# Substitutions in a minibinder against an Hsp90 ATPase activator homologue domain

The target is a bacterial Activator of Hsp90 ATPase homologue 1/2-like C-terminal domain-containing protein.

Target sequence: MTTIHHQVPIHAPVENVYEAISTAQGIGTWWDKQIAVKTDLGLVLVHNPGPEHGAVKMRVVERVPNTRVEWECISQHPRSSPASAWTGTRFMFDLTEADGNLERGRDTILDFRQTGYDEKSEFFESNRAAWGEVLGNLKRVVESNRSQGSAK

Starting binder: MTEKQKEILEEIKNTSQAIAIEYQDILYNPAAKEKGYTEYIKETIALIEDFKKLLIAFLIELSQ

A model of the two together, with the target as the first chain:
Amino acid sequence: MTTIHHQVPIHAPVENVYEAISTAQGIGTWWDKQIAVKTDLGLVLVHNPGPEHGAVKMRVVERVPNTRVEWECISQHPRSSPASAWTGTRFMFDLTEADGNLERGRDTILDFRQTGYDEKSEFFESNRAAWGEVLGNLKRVVESNRSQGSAK
Amino acid sequence: MTEKQKEILEEIKNTSQAIAIEYQDILYNPAAKEKGYTEYIKETIALIEDFKKLLIAFLIELSQ
Repeated sequence: MTTIHHQVPIHAPVENVYEAISTAQGIGTWWDKQIAVKTDLGLVLVHNPGPEHGAVKMRVVERVPNTRVEWECISQHPRSSPASAWTGTRFMFDLTEADGNLERGRDTILDFRQTGYDEKSEFFESNRAAWGEVLGNLKRVVESNRSQGSAK
Repeated sequence: MTEKQKEILEEIKNTSQAIAIEYQDILYNPAAKEKGYTEYIKETIALIEDFKKLLIAFLIELSQ
């Protein structure tokens, strides 16, 4: 078992990054559309990448404002789907404030981790690469919104 | 419509979508057999109970 790790410097305030990763609407701006369901297990985020994969369900384990979001994949998937390697893995988004370079405003360092991944899975390298691209979308979306100010 | 009424309607919408997704998994996801159809049905029953509670809550809000 191993950890997939991406560190992403984002030129936006930590609260803007947190909103993008902590709500179903925010996540849908850089990833798939999420349906947020309140269950006995807590908040579950559901999205459907297609019938050949089955619905992906992420239990929201923790949300610490401007600091941390954690999910657990609780859905089951066919072995032919890349998502089959996700079941039981944890997704951690850790945010650290950083000073902006020479401009006003604050930056964020996002540390993304997916833990409990089987590195012997045939999907390991494609999954690592895909998360790099998806987190690049997060960076672009949140940075593009910075020009509208940090007030909510 | 009040903000509280809108919030309840959004939860109703999300819960109905989750129920539909459970059926899509039962019918089309090959892994549904491995998870177990009984577990899917139990999850569906729980969602239906939540859906009913939300409808009742909405009716109460309409009477306010």

All structures and binding outcomes here are predictions, with no experimental measurements behind them.

## Round 1: Q17L/A31L

Q17L/A31L is predicted to be deleterious. In the starting binder, Gln17 of helix 1 rests on target Ile35, and Ala31 of helix 2 fits against target Gln76, His77 and Pro78. Leucine might crowd the latter site, but the variant has no reliable pose, and neither substitution can be singled out.

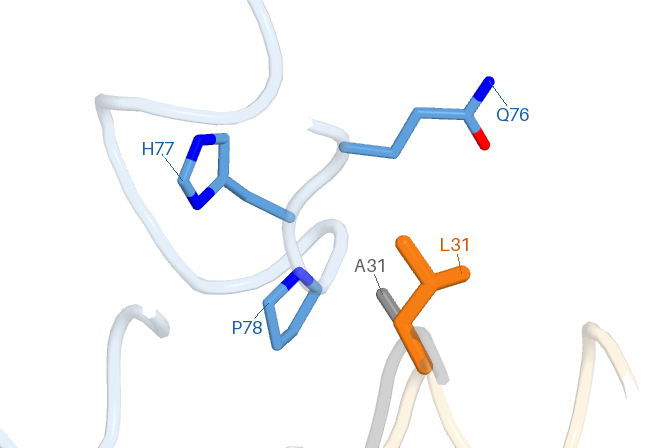
A31L beside target Gln76, His77 and Pro78, with the old side chain gray, the new one orange and target residues blue. In every panel, a dashed line is a polar contact in that particular model; the text follows the consensus of the predictions, so the two can differ.

## Round 2: E43Y

E43Y is predicted to be neutral. On helix 3, a salt bridge to target Lys57 gives way to tyrosine packing against that lysine, and binder Lys35 no longer lies near its like charge. These effects may cancel, and the parent sequence stays unchanged.

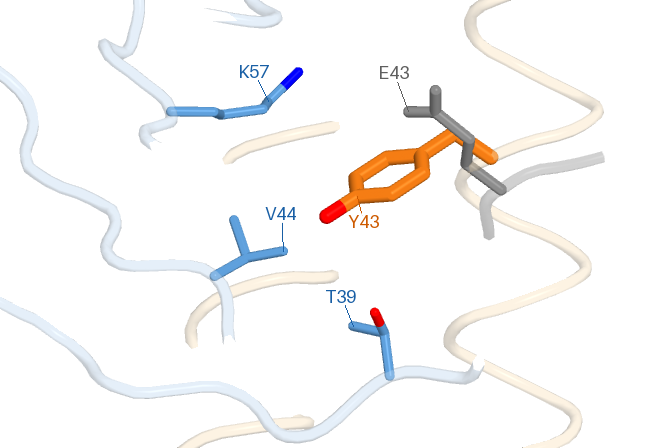
E43Y with target Thr39, Val44 and Lys57.

## Round 3: A18G/Q24T

The A18G/Q24T variant is predicted to bind more weakly. In the parent's helix 1, Ala18 touches target Val37 and Gln24 hydrogen-bonds to target Asn48. Both replacements are shorter and less helix-friendly, which may matter, though no dependable pose emerges.

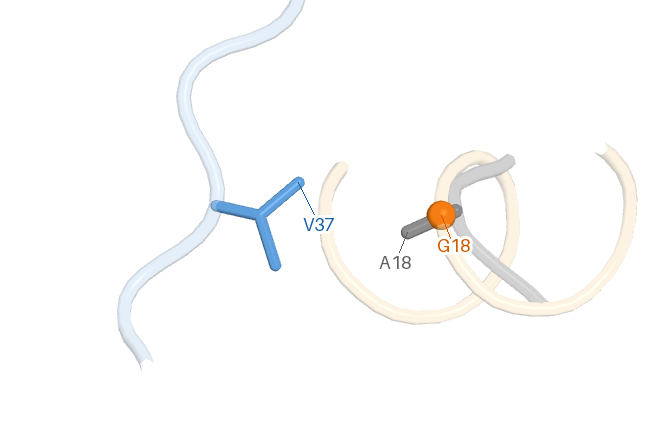
A18G next to target Val37.

## Round 4: L47P

L47P is predicted to destabilize the complex severely. Binder Leu47 only grazes target Val37, and the variant cannot be placed with confidence. Proline lacks a backbone amide hydrogen, so disruption of helix 3 is a likelier cause than the loss of that contact.

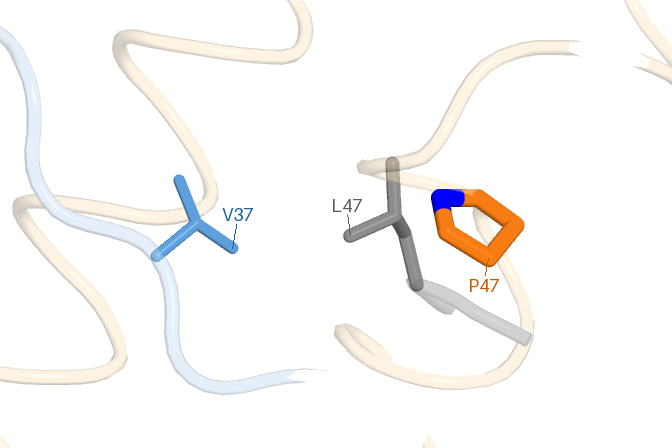
L47P near target Val37.

## Round 5: K35F/E43Y

K35F/E43Y outperforms in silico and becomes the parent sequence. Phe35 in helix 2 keeps the old lysine's packing on target Gln76 without bringing positive charge near target Lys57, against which binder Tyr43 now lies. Since E43Y alone is neutral, the gain appears to need the phenylalanine, perhaps in partnership with the tyrosine.

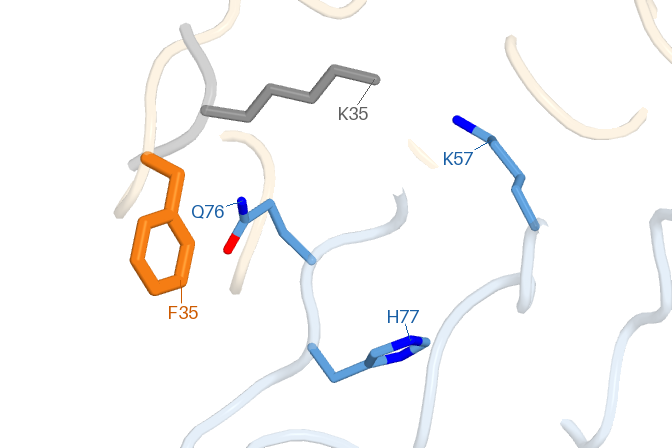
K35F with target Lys57, Gln76 and His77.

## Round 6: N14H/N29F

Much weaker binding is predicted for N14H/N29F. Asn14 in helix 1 lies against target Ile35 and hydrogen-bonds to the backbone of target Ala36, while the binder's loop residue Asn29 meets target Gly54. Rings may fit poorly so close to the target backbone, but the variant's pose is too uncertain to tell.

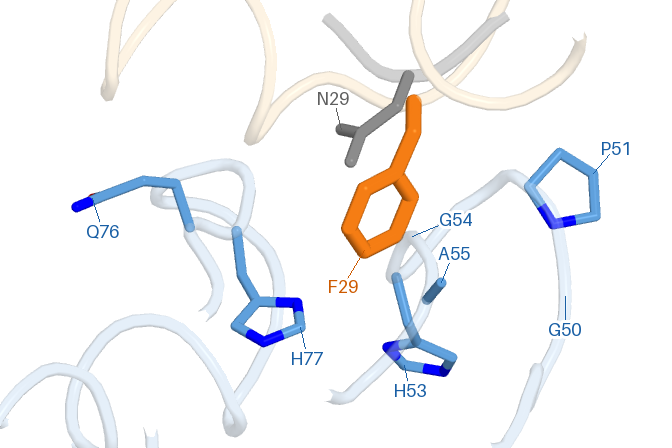
N29F, overlaid on the earlier design's pose, near target Gly50, Pro51, His53, Gly54 and Ala55.

## Round 7: D50Y

D50Y is predicted to leave binding about the same and is not kept. Tyrosine removes a helix 3 negative charge near target Asp40 and packs against target Lys38 and Thr39. Binder Glu11, however, loses its packing and salt bridge with Lys38, possibly offsetting the gain.

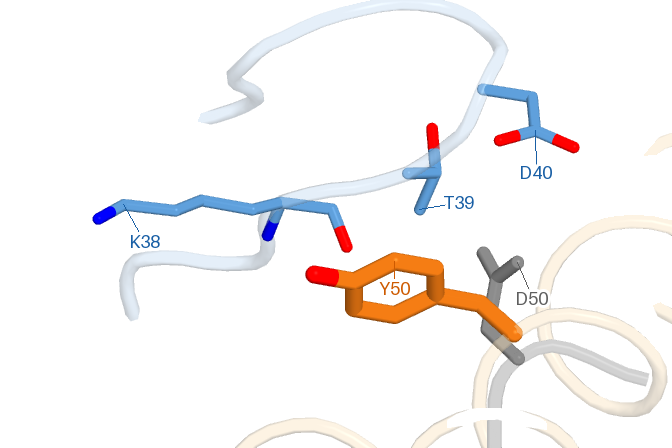
D50Y with target Lys38, Thr39 and Asp40.

## Round 8: P30V/Y40D

P30V/Y40D underperforms by a wide margin in silico. Pro30 in helix 2 sits against target Pro78, and Tyr40 in helix 3 brushes target Lys57 and Gln76. Losing a rigid proline or a large aromatic could unsettle the binder itself, although no trustworthy pose is available to explain the result.

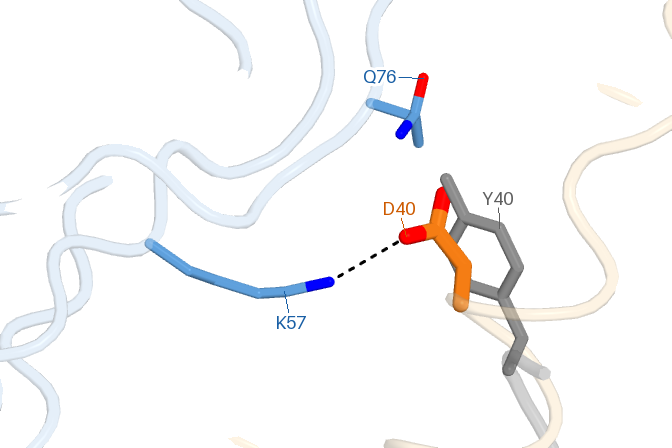
Y40D near target Lys57 and Gln76.

## Round 9: E11Q/D50L

E11Q/D50L is predicted to stabilize the complex and is carried forward. Gln11 in helix 1 gives up the salt bridge to target Lys38, retaining a light touch, while Leu50 skims target Val37, Lys38 and Thr39. With Asp50 gone, binder Lys53 forms a salt bridge to target Asp40. Better charge pairing there may help, but the two substitutions share the credit.

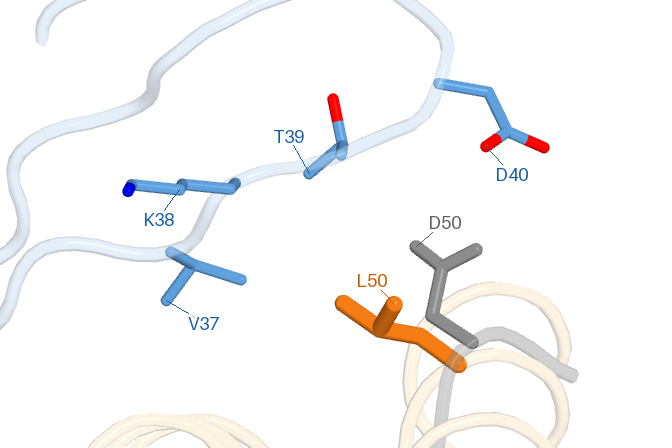
D50L with target Val37, Lys38, Thr39 and Asp40.

## Round 10: L50K

L50K is predicted to be strongly deleterious. The lysine replaces leucine's light contacts with a hydrogen bond to the backbone of target Lys38, but binder Lys53 loses its salt bridge to target Asp40. Positive charge at position 50 may interfere with that pairing.

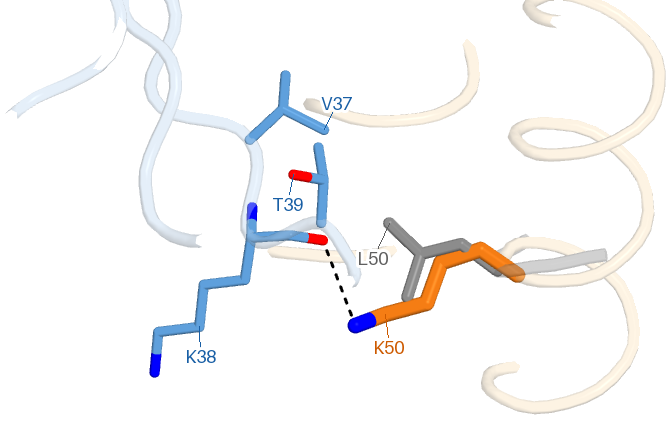
L50K beside target Val37, Lys38 and Thr39.

## Round 11: Q17F/Y28T

Q17F/Y28T is predicted to bind more weakly. Both lie in helix 1, where Phe17 covers target Ile35 as glutamine did, and Thr28, like tyrosine, only skirts target Pro51. Binder Asp25 even gains packing on target Gly54 and Ala55, so the contacts do not explain the decline.

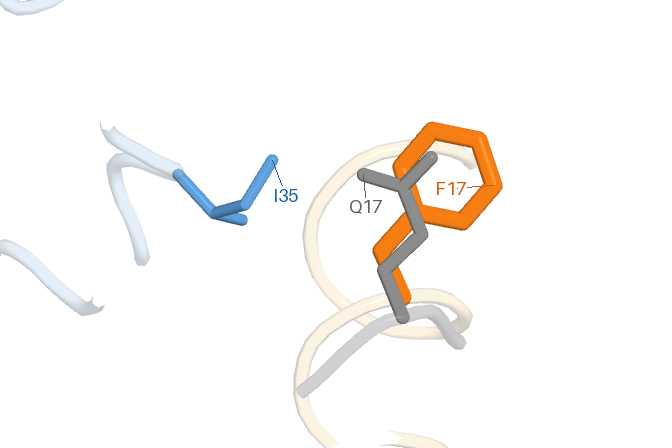
Q17F against target Ile35.

## Round 12: E22P

A large destabilization of the complex is predicted for E22P, which yields no credible pose. The substitution removes the group that forms a salt bridge with target Lys57 and puts proline inside helix 1. Either could be responsible.

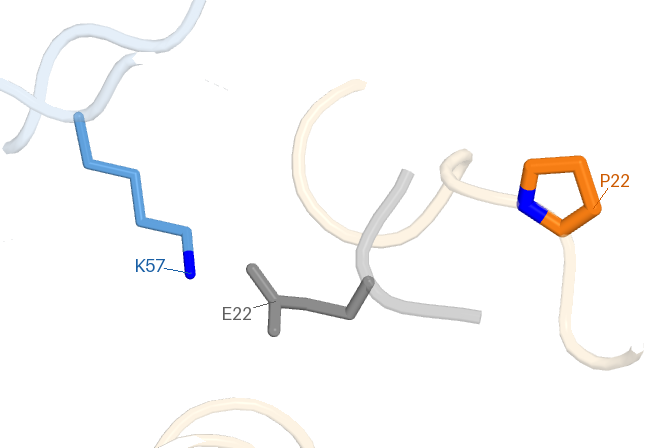
E22P, overlaid on the earlier design's pose, near target Lys57.

## Round 13: Y28E

Y28E is predicted to be neutral and is not adopted. Tyrosine and glutamate both make only marginal contact with target Pro51, suggesting that this parent depends little on the ring at the end of helix 1.

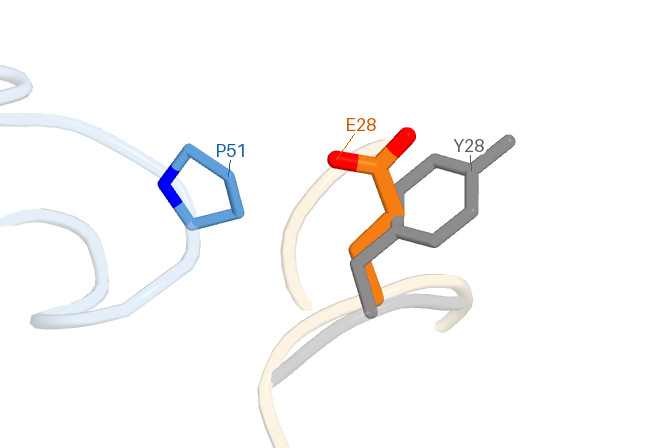
Y28E beside target Pro51.

## Round 14: A18L/Q24N

A18L/Q24N underperforms markedly in silico. Where alanine just reaches target Val37, Leu18 presses against target Ile35, Val37 and Val46. Asn24 loses glutamine's slight contact with target Asn48, and the salt bridge from binder Lys53 to target Asp40 disappears. The added bulk may shift the binder, though the effect of Asn24 cannot be separated.

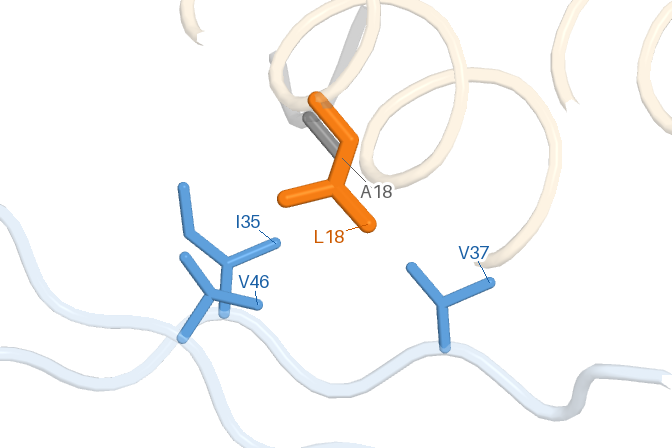
A18L among target Ile35, Val37 and Val46.

## Round 15: Q11L

The Q11L variant is predicted to bind more weakly. Glutamine's light contact with target Lys38 gives way to no stable target contact, although binder Asp25 gains packing on target Gly54 and Ala55. A polar side chain may better suit this spot beside a lysine.

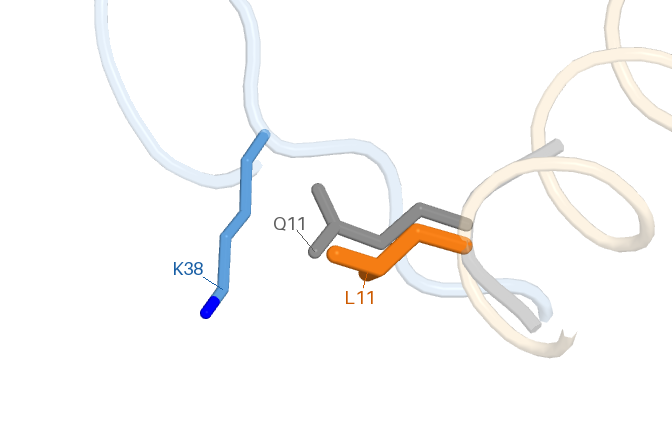
Q11L near target Lys38.

## Round 16: N29S

N29S is predicted to be beneficial and joins the parent sequence. Asparagine lies against target Gly54, whereas serine packs on target Pro51 and hydrogen-bonds to its backbone. Binder Ile21, Asp25 and Tyr28 gain packing on target Asn48, Gly54 and Pro51, respectively, while binder Ala31 loses target Gln76. The smaller residue seems to let helix 1 settle against this target loop.

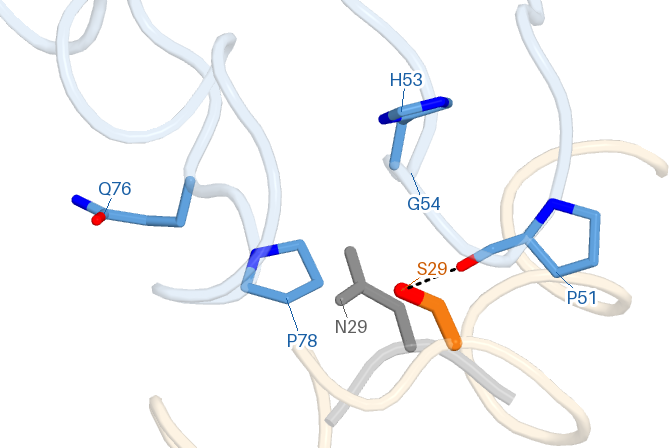
N29S with target Pro51, His53, Gly54, Gln76 and Pro78.

## Round 17: D25W

D25W is predicted to destabilize the complex substantially. Asp25 in helix 1 touches target Gly54 and hydrogen-bonds to the backbone of target Ala55. Tryptophan lies on target His53 and Gly54 without that bond, and binder Tyr28 and Ser29 lose their packing on target Pro51. The large ring probably disturbs the fit, which a new salt bridge from binder Glu7 to target Lys38 does not offset.

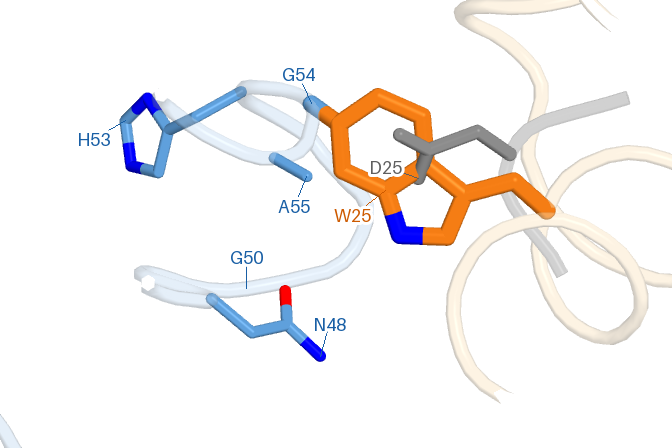
D25W with target Asn48, Gly50, His53, Gly54 and Ala55.

## Round 18: D25S/S29Q

D25S/S29Q is predicted to bind far more weakly. Ser25 only brushes target Gly54 and Ala55, losing the backbone hydrogen bond, though binder Ile21 gains packing on Ala55. Gln29 keeps the hydrogen bond to target Pro51 but packs on Gly54 instead. Losing Asp25 fits the previous result, yet the larger residue at position 29 may also contribute.

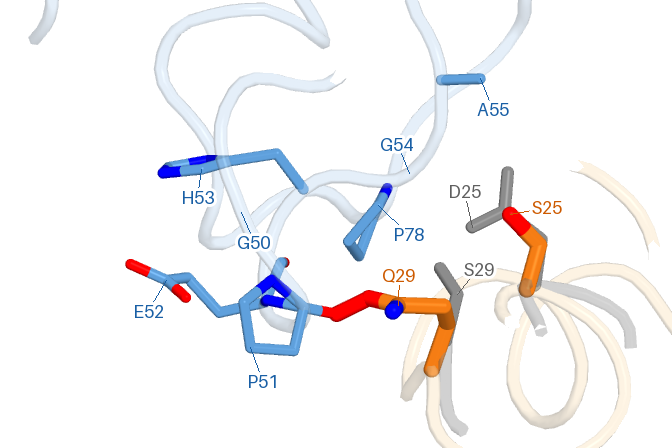
D25S/S29Q beside the target loop from Gly50 to Ala55, and target Pro78.

## The resulting design

The best design, from round 16, carries E11Q/N29S/K35F/E43Y/D50L. It has a confidently modelled interface and is predicted to bind far more tightly than the starting binder.

Final binder: MTEKQKEILEQIKNTSQAIAIEYQDILYSPAAKEFGYTEYIKYTIALIELFKKLLIAFLIELSQ

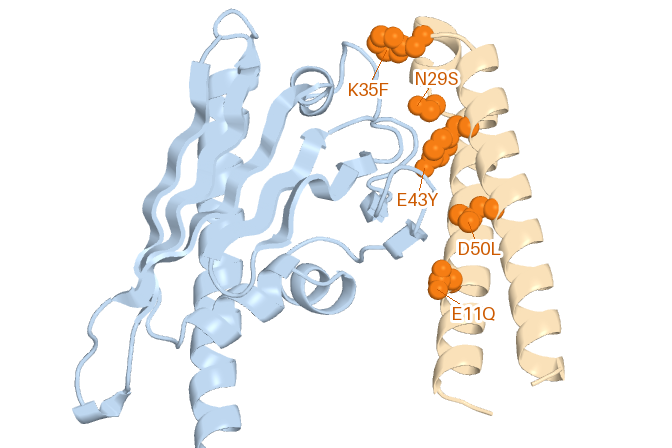
The final complex, with the target pale blue, the binder pale orange and side chains that differ from the start as orange spheres.

## What the predictions favor

At the target loop from Pro51 to Ala55, the predictions favor compact polar side chains that bond to backbone: binder Asp25 to Ala55 and Ser29 to Pro51. Binder Asn14 does the same at target Ala36, while Ile21 packs on target Asn48.

Around target Gln76 and Lys57, they favor aromatic packing from binder Phe35 and Tyr43, with Glu22 supplying a salt bridge to Lys57. Binder Pro30 and Ala31 cover target Pro78, and Glu34 pairs with target Arg79, though that position is never varied.

Near target Lys38 and Asp40, the preferred combination is polar Gln11, uncharged Leu50 and a Lys53 free to pair with Asp40.

The predictions argue against proline within helices 1 and 3, lysine at binder position 50, leucine at 11 and tryptophan at 25. Variants with bulkier residues at 14, 18 or 31 also fare worse, although each carries a second substitution. Extra packing is no guarantee of improvement, especially when an existing hydrogen bond or salt bridge is lost.